An exposed stretch of β-strand poses a mixed chemical problem. Its backbone offers hydrogen bonds that demand precise geometry, while its side chains place greasy and charged groups close together, so a binder has to cover the former without stranding the latter. The site studied here was a surface of this kind, made of strands and nearby loops on a cupin 2 conserved barrel domain-containing protein from Roseobacteraceae. The binder was a nanobody (VHH) of 125 residues. All structures and binding effects described here were computed, and none was measured.

Target sequence: MALNLIELLTAPDGQPFLDSSDVEFRSSNNDLMGKMARMSEPTSCRHMVFIELPAGFQSTTRVPDCDQIAVVLSGRLRIVATEGAVRSVQAGEVFRLPRAETSSHTLEVVGQETVTIMVVQA

Starting nanobody: DVQLVESGGGLVQPGGSLRLSCAASGRADSLVLYGWFRQAPGKEREFVVAIMIDGSTKDAVSLEGRFTISRDNAKNTVYLQINSLRPEDTAVYYCASSNTYNVRRVDDARSYDYWGQGTLVTVSS

Residues are numbered sequentially along each chain, not by an antibody scheme. In the starting model, the binder's CDR3 ran alongside a target strand, with N99, Y101 and V103 making backbone-to-backbone hydrogen bonds to target S88, V86 and G84, respectively. Binder N102 and R104 reached target F17, L18, D13 and Q15, while R27, D29, S30 and V32 in CDR1 met target Q90, R76, S88 and V86. This design was the initial lead. Mutations are always in the binder, and each mutant was built from and compared with the current lead.

The first mutant combined R27Q in CDR1, I53V in CDR2 and R104S in CDR3, and the modeled complex suggested that binding was essentially unchanged. Q27 only grazed target Q90, to which the arginine had hydrogen-bonded, and S104 gave up both the salt bridge to target D13 and the contact with Q15. V53 remained peripheral, like the isoleucine, while binder V32 gained a contact with target R78. The lost polar contacts may have been worth little, as is common near solvent, or the changes may have offset one another. The lead stayed as it was.

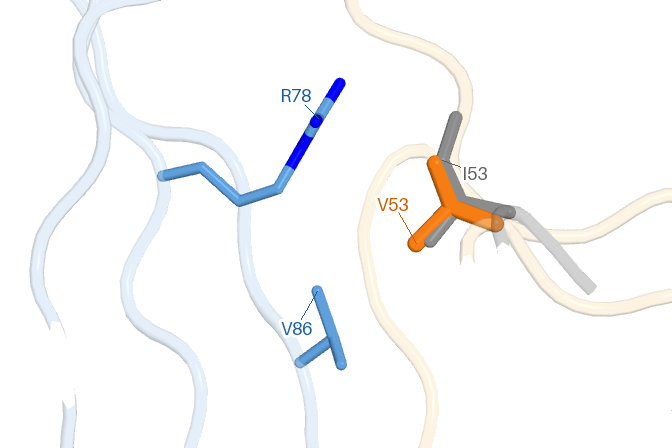
I53V beside target R78 and V86, with the old side chain in gray, the new one in orange and target residues in blue. Only one of the repeated predictions is pictured each time, with dashes for its possible hydrogen bonds; the text follows the consensus of the predictions, so the two can differ.

The T100V variant was predicted to lose affinity. Threonine and valine have nearly the same shape, so this CDR3 mutation mainly exchanged a hydroxyl for a methyl. V100 still lay against target R87, but the hydrogen bond to the backbone of target V86 was gone, which suggested that the hydroxyl was useful here. The mutation was not kept.

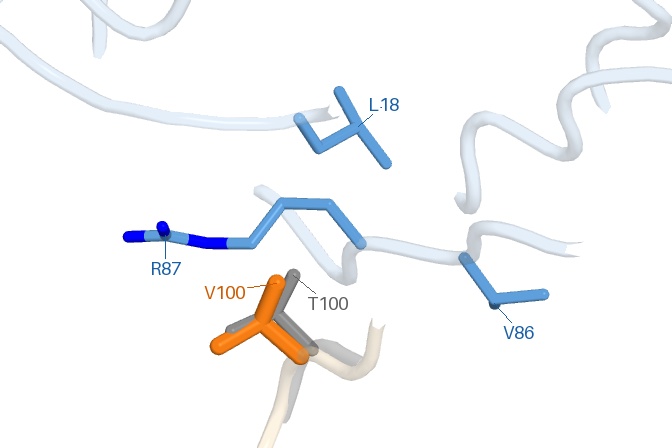
T100V with target L18, V86 and R87.

For I53Y, N99L and D108N together, the computed outcome was a gain in binding. Where isoleucine had scarcely reached target R78, Y53 rested against it and hydrogen-bonded to target E108. Tyrosine suits such a pair, offering a flat ring to the arginine and a hydroxyl to the carboxylate. L99 kept the backbone bond to target S88 and added packing there, whereas position 108 made no lasting target contact before or after. Binder D29 also gained a backbone hydrogen bond with target R78, and R27 settled against Q90. No single mutation could be credited, and all three entered the current lead.

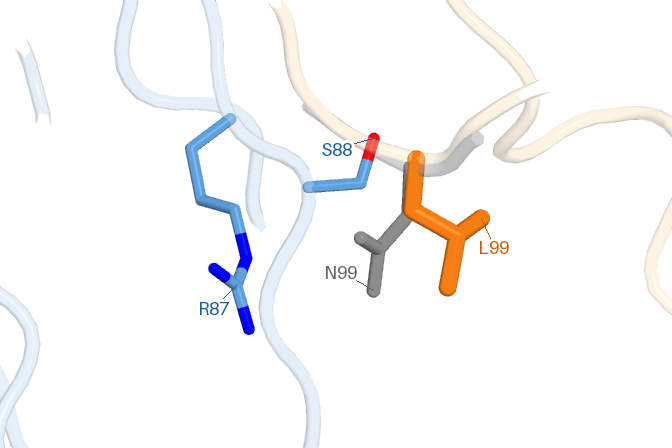
N99L with target R87 and S88.

The combined M52L, L99D and V103L change hurt predicted binding. Position 52 stayed off the target, and L103 reproduced the valine's contacts with target G84. D99 preserved the backbone bond to target S88 but lost the packing, and binder R27 lost its packing against Q90, although Y53 gained some against V86. Placing a carboxylate, which is costly to strip of water, where leucine had been was a plausible cause, though it was not tested alone. The lead was retained.

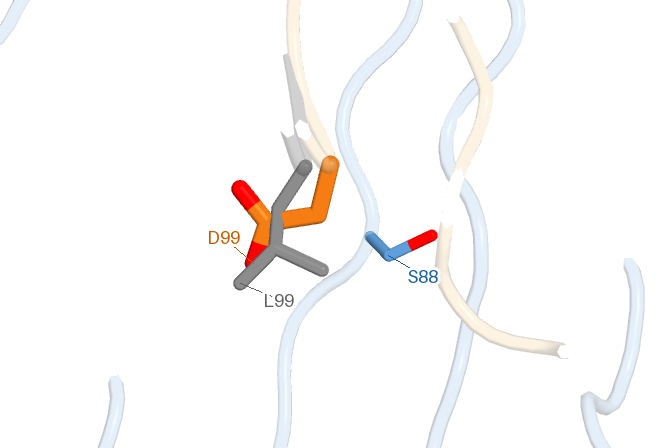
L99D with target S88.

Should Y101K, V103L and R105L be adopted, the prediction ran, the target would be held far more weakly. The mutant could not be placed reliably on the target, so its contacts could not be read. In the lead, Y101 had covered target V86, V103 had lain against G84, and R105 had just brushed F17. A charged lysine beside a hydrophobic valine was one suspect, but this mutant could not separate the three mutations, and it was discarded.

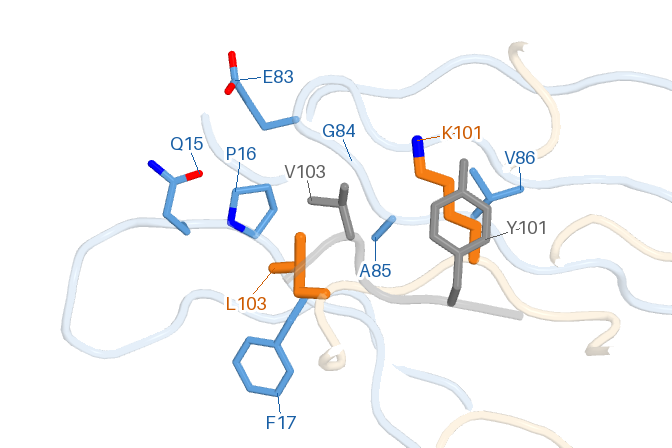
Y101K and V103L laid onto the earlier design's pose, with target Q15, P16, F17, E83, G84, A85 and V86.

With R27T included, the binder was expected to outbind the current lead. The arginine's hydrogen bond and packing with target Q90 disappeared, and threonine made only a glancing contact with target R76. Elsewhere, binder D29 gained packing against target V110, and Y53 against V86. Removing a long cation near target R76 may have eased repulsion or let CDR1 settle, although the neutral glutamine had brought no net gain in the first, mixed mutant. R27T was carried forward.

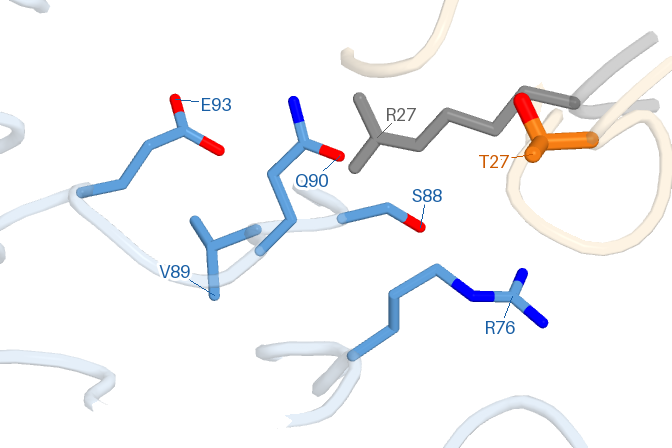
R27T with target R76, S88, V89, Q90 and E93.

The modeling suggested that T100K greatly loosened binding. Threonine had bonded to the backbone of target V86 and lain against R87, whereas the lysine mutant gave no trustworthy complex. A long, positive side chain next to that arginine probably fitted poorly in both size and charge, and like valine it lacked the hydroxyl. T100 stayed.

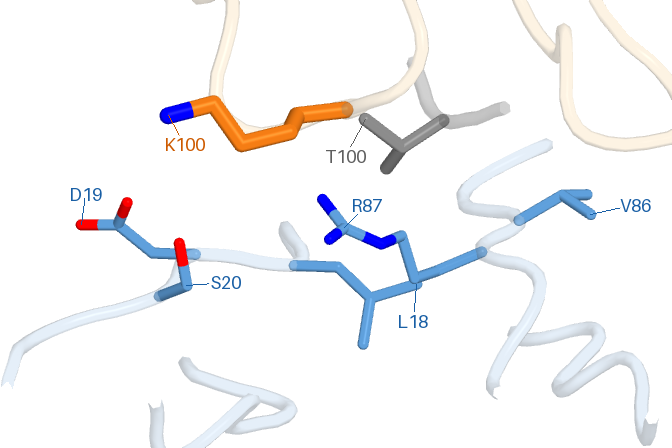
T100K with target L18, D19, S20, V86 and R87.

The Y101V variant gained predicted affinity. Valine kept both the backbone bond and the packing with target V86, so the aromatic ring was evidently unnecessary. β-branched residues favor extended backbones, which may have suited this paired strand. Neighboring contacts shifted too: binder T100 traded its bond to the V86 backbone for one to target R87, T27 closed onto target R76, and R105 onto F17, while Y53 lost packing against V80 and E108. This mutant became the current lead.

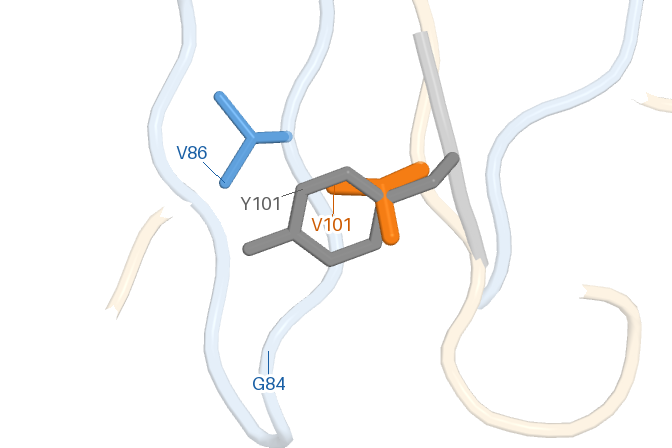
Y101V with target G84 and V86.

The predicted outcome of D29Y, Y53F and T100V together was a large loss of binding. Y29 still touched target V110 but lacked the salt bridge to R76 and the backbone bond to R78. F53 kept its packing but, without a hydroxyl, could not hydrogen-bond to target R78 or E108. V100 lost its bond to target R87 and its contact with L18, and binder R105 left F17. The remaining nonpolar contact apparently could not replace the polar network, though each mutation's share was unknown. None was kept.

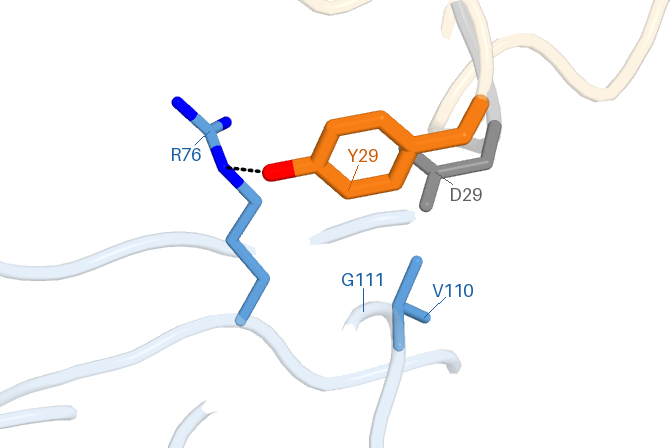
D29Y with target R76, V110 and G111.

The S30D change in CDR1 hurt predicted binding severely. At first sight the contacts looked richer: the serine's hydrogen bond to target R76 became a salt bridge, the backbone bond to S88 survived, and a bond to Q90 appeared. However, binder T27 lost its packing against R76, D29 its packing against V110, and Y53 its bond to R78. A second carboxylate beside D29 may have disturbed the loop, although the contacts did not fully explain so large a loss. S30 was retained.

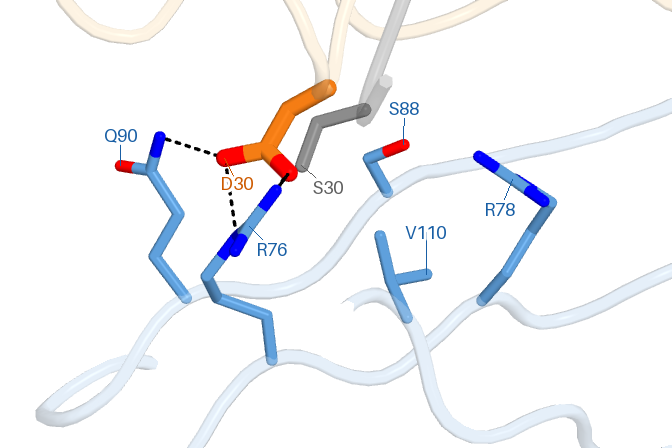
S30D with target R76, R78, S88, Q90 and V110.

With D29V in place, the target was expected to be held much more weakly. Valine retained the contact with target V110 but lost the salt bridge to R76 and the backbone bond to R78. The hydrogen bonds from binder S30 to R76 and from Y53 to R78 vanished as well. This single mutation implied that the aspartate both paired with an arginine and helped organize the surrounding contacts. The lead kept D29.

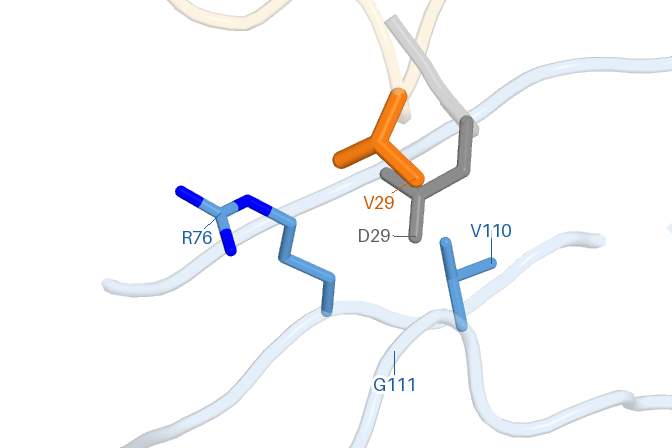
D29V with target R76, V110 and G111.

Carrying V101K, the binder was predicted to fall far short of the current lead. The valine's backbone bond and packing with target V86 gave way to a complex too uncertain to interpret. Tyrosine and valine had both been accommodated here, so lysine's charge was a likelier problem than its bulk. This result also made lysine a plausible culprit in the earlier Y101K combination. V101 stayed.

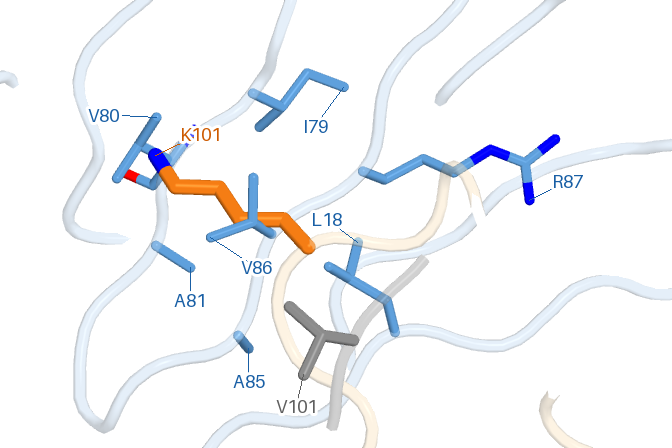
V101K laid onto the earlier design's pose, with target L18, I79, V80, A81, A85, V86 and R87.

The modeled complex suggested that T27D loosened binding. D27 kept the contact with target R76 and formed a salt bridge to it, but binder D29 lost its own bridge to that arginine, along with its packing against V110. The new acid seemed to compete for an existing partner. Position 27 had thus fared better with neutral threonine than with either charged residue, and T27 remained.

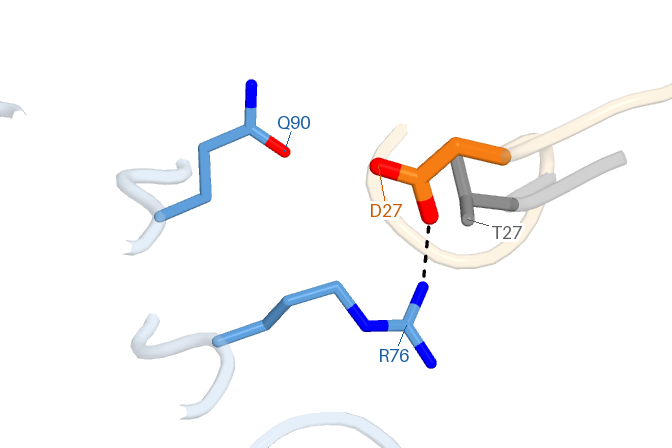
T27D with target R76 and Q90.

The variant with D29N, Y53M and L99F lost a great deal of predicted affinity. No dependable binding geometry emerged. Chemically, it removed the charge that had paired with target R76, replaced the ring and hydroxyl that had engaged R78 and E108, and added bulk beside S88. The loss agreed with the other substitutions of D29 but could not be assigned to that position alone. The lead was unchanged.

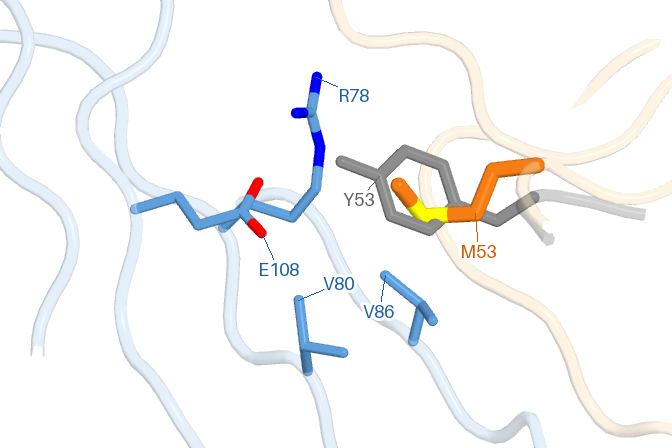
Y53M laid onto the earlier design's pose, with target R78, V80, V86 and E108.

The computed outcome of V103Q was no real change in binding. Valine had rested against target G84, whereas glutamine only skimmed E83 and G84. Tolerance of a longer, polar residue suggested that this side chain contributed little. With no gain, the lead kept V103.

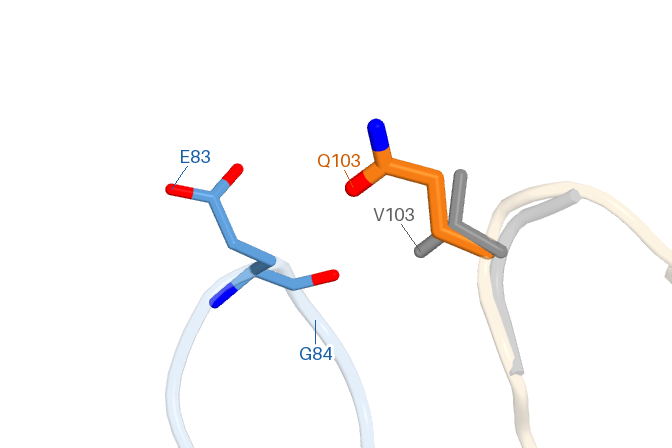
V103Q with target E83 and G84.

Together, S30Y, V101K and V103R sharply hurt predicted binding. The model could not settle on a placement for this mutant. In the lead, S30 had bonded to target R76 and S88, V101 had paired with V86, and V103 had touched G84. Since V101K alone had produced a similar collapse, little could be learned about the other two mutations. The mutant was set aside.

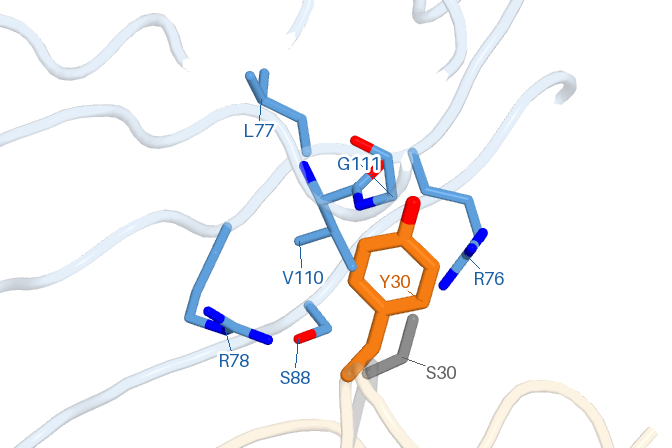
S30Y laid onto the earlier design's pose, with target R76, L77, R78, S88, V110 and G111.

The best design overall was therefore the lead established by Y101V, carrying R27T, I53Y, N99L, Y101V and D108N. It was predicted to bind far better than the starting nanobody, and its interface was modeled with confidence.

Final nanobody: DVQLVESGGGLVQPGGSLRLSCAASGTADSLVLYGWFRQAPGKEREFVVAIMYDGSTKDAVSLEGRFTISRDNAKNTVYLQINSLRPEDTAVYYCASSLTVNVRRVDNARSYDYWGQGTLVTVSS

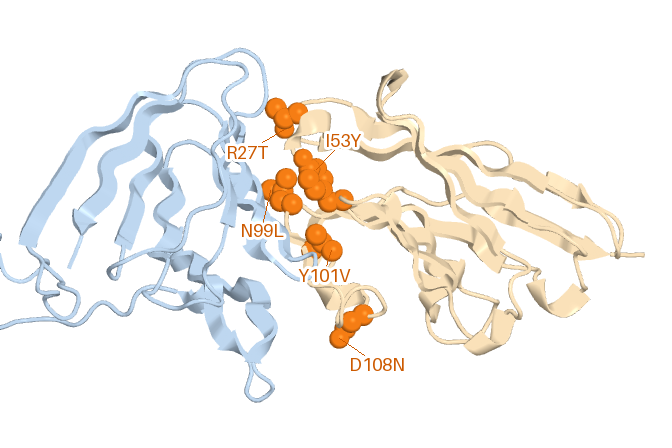
The whole final complex, with the target in pale blue, the binder in pale orange and the side chains that differ from the start as orange spheres.

For this target, the predictions favored a CDR3 that paired its backbone with target V86 and S88, using a compact hydrophobic residue at binder position 101 and a small, hydroxyl-bearing threonine at 100. Around target R76 and R78, they favored aspartate at binder position 29, with small, neutral residues at 27 and 30. Tyrosine at 53, spanning target R78 and E108, and leucine at 99 also belonged to the favored design, though neither was tested alone. Binder V32 and N102 added contacts with target R78, V86, F17 and L18 but were never varied, while positions 103 and 104 appeared more forgiving. The predictions argued against lysine at 100 or 101, against losing the hydroxyl at 100 or the carboxylate at 29, and against extra acids at 27 or 30, even when these formed a salt bridge of their own.